Q: A binder has to repay the cost of stripping water from a surface that mixes greasy and charged side chains. Here that surface belongs to an ArsR family transcriptional regulator from Methanomicrobiales, and the binder is a nanobody.

Target: MTDKIRGDAKSYGLPPEIESSLQKSGGIDGIVSKMPDEDTIGQICTLHHVLSDQNRMKILLMLSKQQLCVCVIRTVLDIADSKLSYHLSVLKENGLIFGEQQGNWIIYSLTDKGRALLP

Starting nanobody: QLQLVESGGGLVQAGGSLRLSCTASGRLLIMGWFRQGPGKEREFVAWIGLLFGITYYADSVKGRFTISRDNAKNTLYLQMNSLKSEDTAVYYCAALGPNQRGYLEDASSWGKGTRVTVSS

Predicted complex (target, then binder):
Amino acid sequence: MTDKIRGDAKSYGLPPEIESSLQKSGGIDGIVSKMPDEDTIGQICTLHHVLSDQNRMKILLMLSKQQLCVCVIRTVLDIADSKLSYHLSVLKENGLIFGEQQGNWIIYSLTDKGRALLP
Amino acid sequence: QLQLVESGGGLVQAGGSLRLSCTASGRLLIMGWFRQGPGKEREFVAWIGLLFGITYYADSVKGRFTISRDNAKNTLYLQMNSLKSEDTAVYYCAALGPNQRGYLEDASSWGKGTRVTVSS
């Protein structure tokens, strides 16, 4: 019983070190049971996708140094207003930035979550 | 909801040291510590980002406290040195996952706390 990992380890010819390690960790079932659920994996993937866009990364890096109004961000990125609004919306919806209305300006800052995802 | 279990609190003389631990389950982005002293509001102590190890400290503990994590054990530590009577509080562990709000203070996952008493 203890020499098998769900019954078929011998038919695969596992290296002894791998077989021993699997036995200690509860075998294949142990690996599966320790993984995050699919929903959590999907959310991690979503955050990495959000970070993969160059404009969104530039926004985050600028905000890592100081809070900024949208006018400064627009000037640096030099992209269409609709594209900037989309990127800010994506970052805000994923909790990476926070926007606060101050008169006619929206001031953006990096959240703890956003900061934790930058080197 | 994540389960967070603190330990390591106790009675210690001023100038002494303690190490707090917090064990958590699941995939997390940030873990950290808050504290609440007698008759005071809960205040931030420190947090650590779990991807790159970036740390932040409250000014009142900077240079005296060190936050760290053992990824293999999924355990958060707070090493508290040069303790003062003002550090007397219940210390709470908090964690922020990938789908939660942007600030640790707003986390939905908190431990029950561990009491630290610093005698003068």

How should I read the steps?

A: Structures and binding effects alike are computed, not measured, and may be mistaken. Each mutation is compared with the baseline, the best design so far. Numbering is sequential along each chain and follows no antibody scheme.

Q: What does G49Y do in the binder's CDR2 loop?

A: Predicted affinity falls. Glycine may allow a backbone shape that tyrosine resists, but neither version docks reliably, so contacts cannot confirm this.

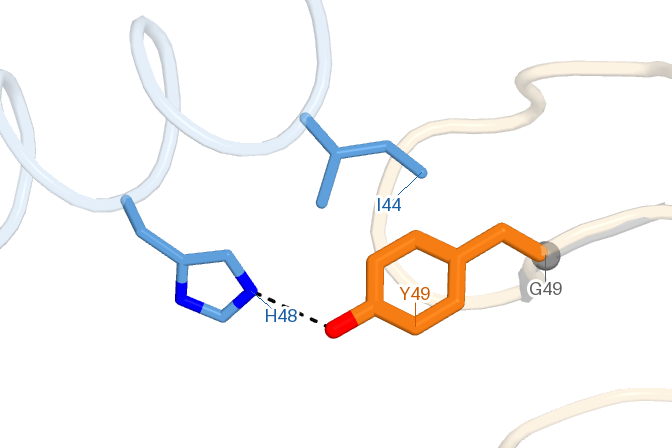
G49Y near target Ile44 and His48, with the old binder laid onto the new pose, the old side chain gray, the new one orange and target residues blue. In every panel, a dashed line is a polar contact in that particular model; the text follows the consensus of the predictions, so the two can differ.

Q: And W47G, at the base of CDR2?

A: The predicted effect is negative. Losing the indole removes considerable packing surface, though the binding arrangement is too uncertain to identify a lost partner.

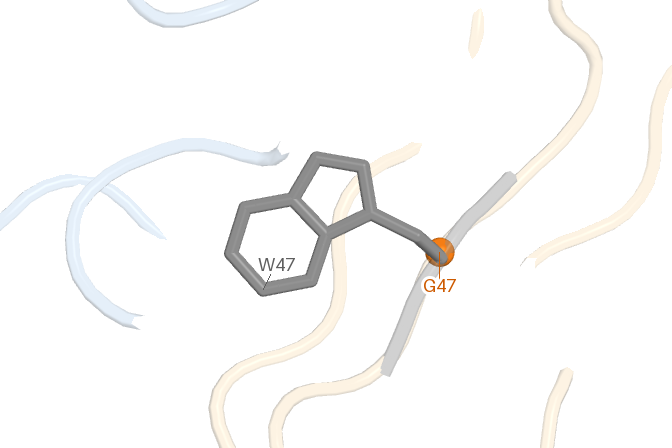
W47G, with the old binder overlaid on the new pose.

Q: What about I30Y in CDR1?

A: Predicted affinity is lower. An aromatic ring may fit less well than the compact isoleucine, but there is no dependable pose to check.

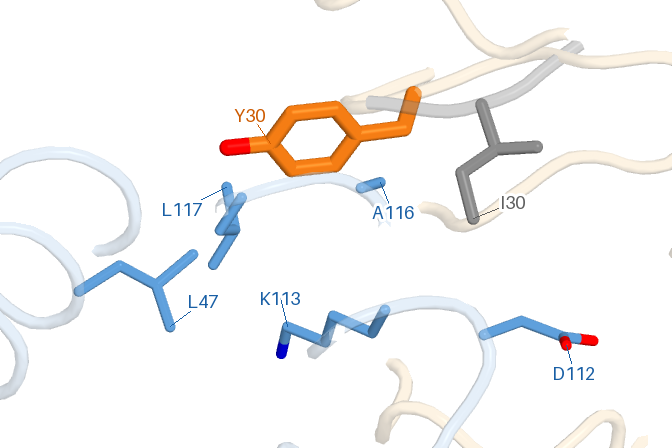
I30Y with target Leu47, Asp112, Lys113, Ala116 and Leu117.

Q: How does F52L fare in CDR2?

A: Predicted affinity is about the same, so Phe52 stays. Both side chains are hydrophobic, and neither design has a trustworthy placement.

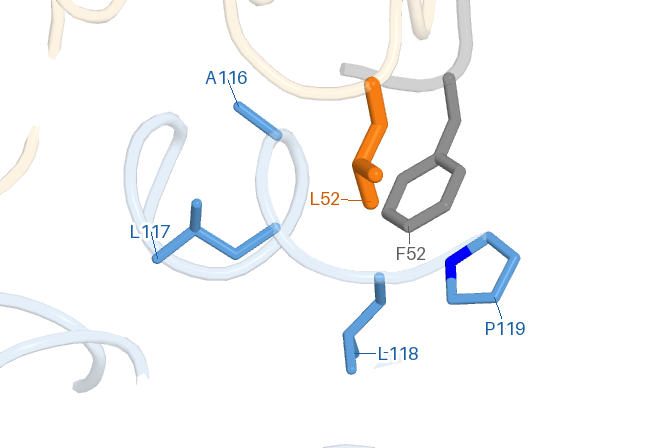
F52L with target Ala116, Leu117, Leu118 and Pro119.

Q: And Y103K in CDR3?

A: Predicted affinity falls. A flexible cation replaces an aromatic ring, but with the docking unresolved, the cause remains unclear.

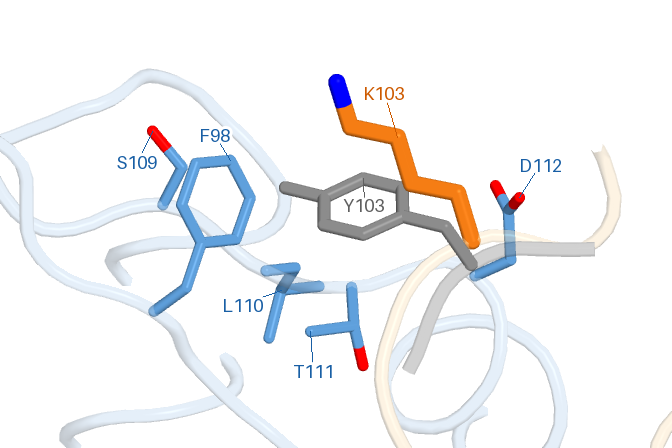
Y103K with target Phe98, Thr111 and Asp112.

Q: What happens with R27Y in CDR1?

A: Predicted affinity rises sharply, and this becomes the baseline. The arginine version has no reliable pose, whereas Tyr27 rests against target Ile44. A ring plausibly suits that nonpolar helix residue better than a charged group that prefers water.

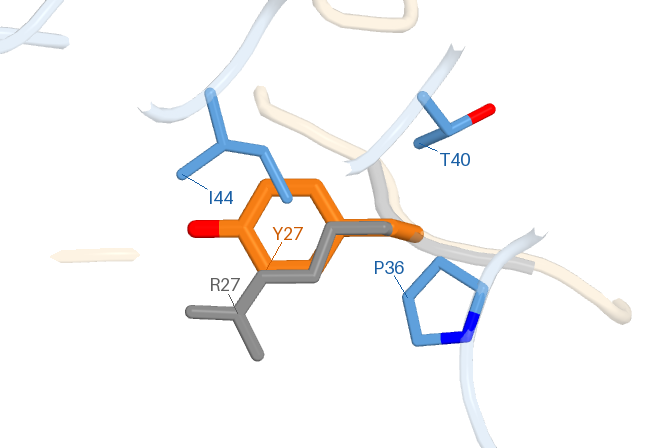
R27Y with target Pro36, Thr40 and Ile44.

Q: With Tyr27 in place, what does N99D do in CDR3?

A: The predicted effect is neutral, and Asn99 remains. Either residue lies against target Gln43. Binder Tyr56 gains a hydrogen bond to target Arg115, without evident benefit.

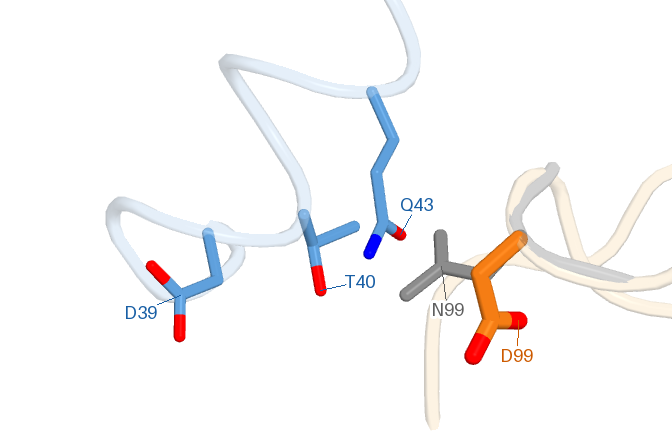
N99D with target Asp39, Thr40 and Gln43.

Q: What about F52G?

A: Predicted affinity is lower. Phe52 covers target Leu117, Leu118 and Pro119, while glycine keeps no lasting contact. Since leucine is tolerated in the starting design, this position probably needs hydrophobic bulk more than aromaticity.

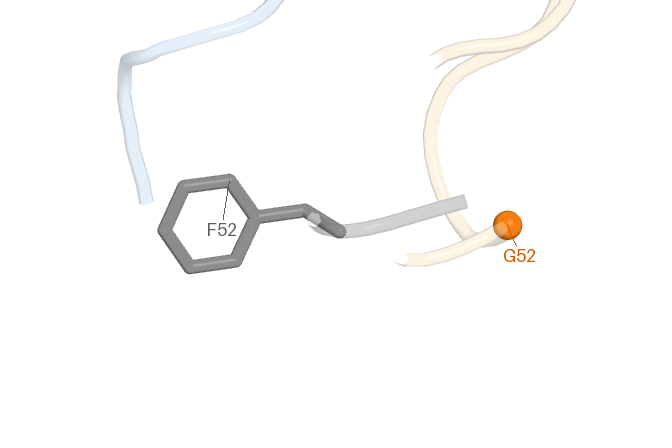
F52G, with the old binder overlaid on the new pose.

Q: And N99W?

A: Predicted affinity hardly moves, so the baseline stands. Tryptophan extends the contact from target Gln43 to Asp39 and Thr40, and the backbone of binder Pro98 gains a hydrogen bond to Gln43. Covering these polar residues may cost as much in lost hydration as it returns.

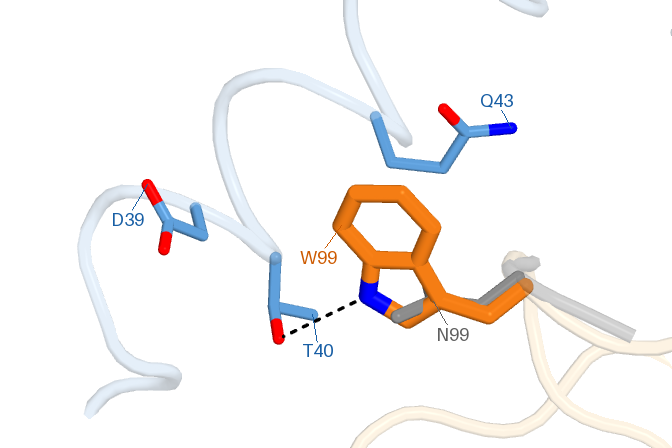
N99W with target Asp39, Thr40 and Gln43.

Q: How does G102N fare, further along CDR3?

A: The predicted effect is negative. Gly102 hydrogen-bonds through its backbone to target Thr111 and to the backbones of Asp112 and Lys113. Asparagine keeps the latter bonds but merely leans on target Thr111 and Gly95, and binder Gln100 loses its backbone bond to Lys113. A side chain seems to disturb this close approach.

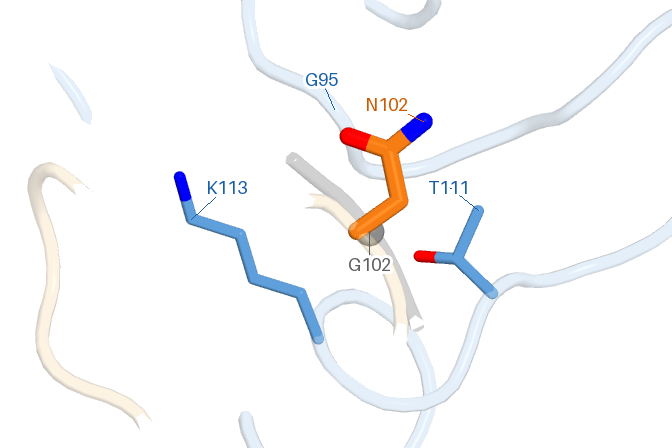
G102N with target Gly95, Thr111 and Lys113.

Q: And G97A, in the same loop?

A: Predicted affinity is essentially unchanged, and glycine stays. It only grazes target Lys113, and alanine has no persistent partner, so little appears to be at stake.

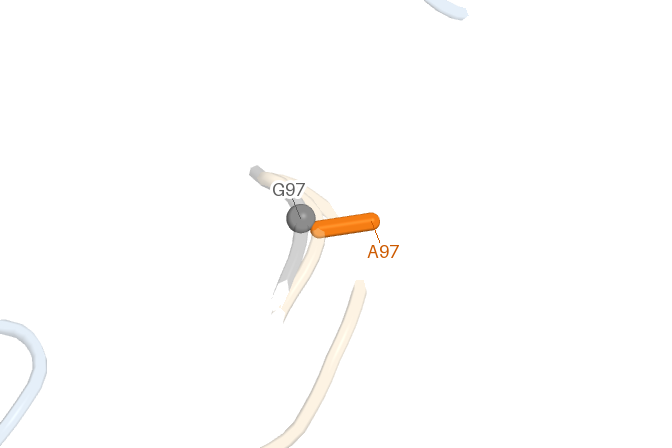
G97A in close-up.

Q: What does Y56Q do, on the strand leaving CDR2?

A: The predicted effect is negligible, so Tyr56 is retained. Both residues sit against target Arg115, suggesting that this contact does not require a ring.

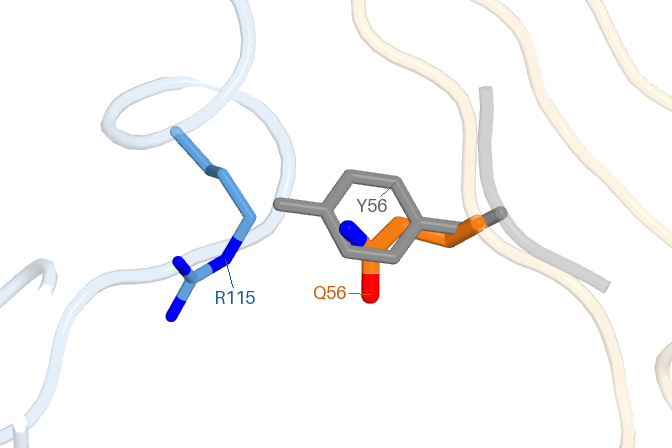
Y56Q with target Arg115.

Q: What about P98W in CDR3?

A: Predicted affinity is higher, and Trp98 joins Tyr27 in the baseline. Proline touches target Gln43 and Ile44 and makes a backbone hydrogen bond to Lys113. Tryptophan preserves these and also reaches Leu47, His48 and Leu117, so burial of this largely hydrophobic patch is the likely gain.

Neighbouring contacts shift too. Binder Leu29 meets target Ala116, while binder Tyr27 and Leu96 lose their packing against Ile44 and Lys113, respectively.

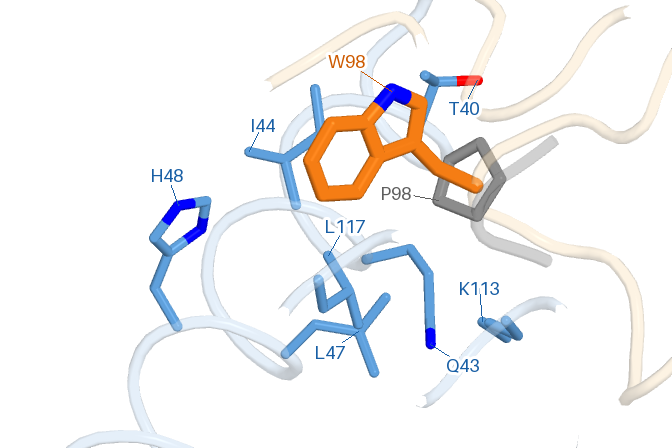
P98W with target Gln43, Ile44, Leu47, His48, Lys113 and Leu117.

Q: And L96N, near the start of CDR3?

A: Predicted affinity falls. Leu96 now only brushes target Lys113, and asparagine holds no stable contact. So small a difference explains little, though leucine might also support the loop's shape.

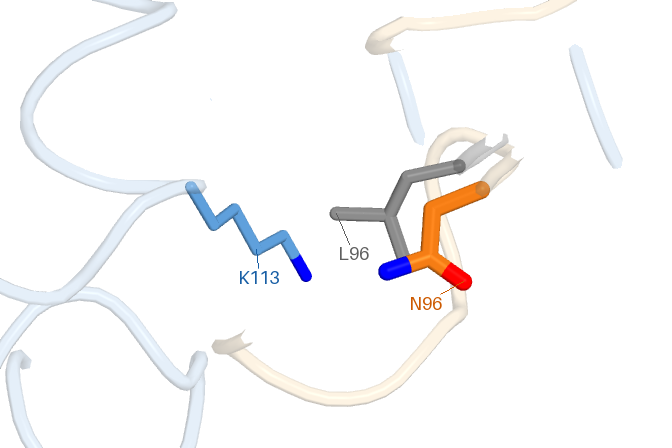
L96N with target Lys113.

Q: How does Q100D fare in that loop?

A: Predicted affinity rises, and Asp100 enters the baseline. Both residues make a backbone hydrogen bond to target Lys113. Binder Leu96 regains its packing on that lysine, while binder Leu29 loses target Ala116. These contacts do not clearly explain the gain. A negative charge near the lysine might help, but no salt bridge is predicted.

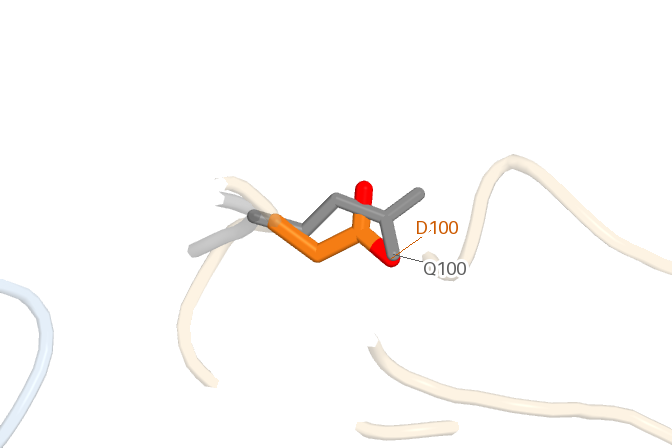
Q100D in close-up.

Q: What happens with L29F in CDR1?

A: Predicted affinity is far lower, so leucine stays. Leu29 nestles against target Lys113 and Leu117, and phenylalanine adds Ala116. However, binder Phe52, Tyr56 and Leu96 lose their respective contacts with target Leu118, Arg115 and Lys113. The larger ring may act as a wedge, gaining contact locally while loosening the surrounding interface.

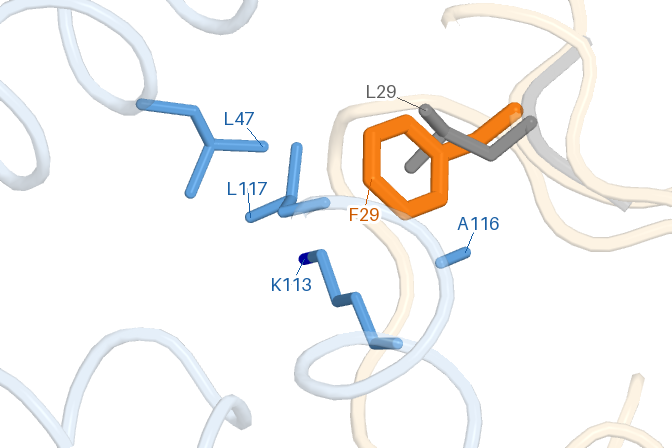
L29F with target Leu47, Lys113, Ala116 and Leu117.

Q: Which design is best overall?

A: It is R27Y+P98W+Q100D, with predicted affinity far higher than the start and a moderately confident interface.

Its sequence: QLQLVESGGGLVQAGGSLRLSCTASGYLLIMGWFRQGPGKEREFVAWIGLLFGITYYADSVKGRFTISRDNAKNTLYLQMNSLKSEDTAVYYCAALGWNDRGYLEDASSWGKGTRVTVSS

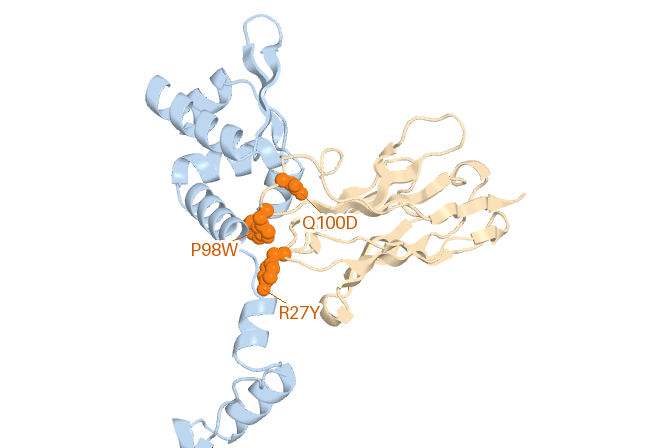
The final complex, with the target pale blue, the binder pale orange and the side chains changed by R27Y+P98W+Q100D as orange spheres.

Q: What does this target want from a binder?

A: The predictions favor hydrophobic side chains matched to the available space. Binder Trp98 spans the patch around target Ile44, Leu47 and Leu117. Tyrosine is preferred to arginine at binder position 27, where it ends up against target Pro36. Position 52 calls for nonpolar bulk over the target's C-terminal tail, and leucine suits positions 29 and 96.

They also favor a CDR3 backbone that hydrogen-bonds along target Thr111 to Lys113, with aspartate at binder position 100 and glycine at 102. Binder Ile30, Trp47 and Tyr103 look worth keeping. In the final model, Ile30 meets target Asp112 and Ala116, Trp47 hydrogen-bonds to Asp112, and Tyr103 lies against Phe98 and Thr111.

Binder positions 56, 97 and 99 tolerate the substitutions tried, without predicted gain. The predictions argue against aromatic bulk at 29, 30 or 49, glycine at 47 or 52, asparagine at 96 or 102, and lysine at 103.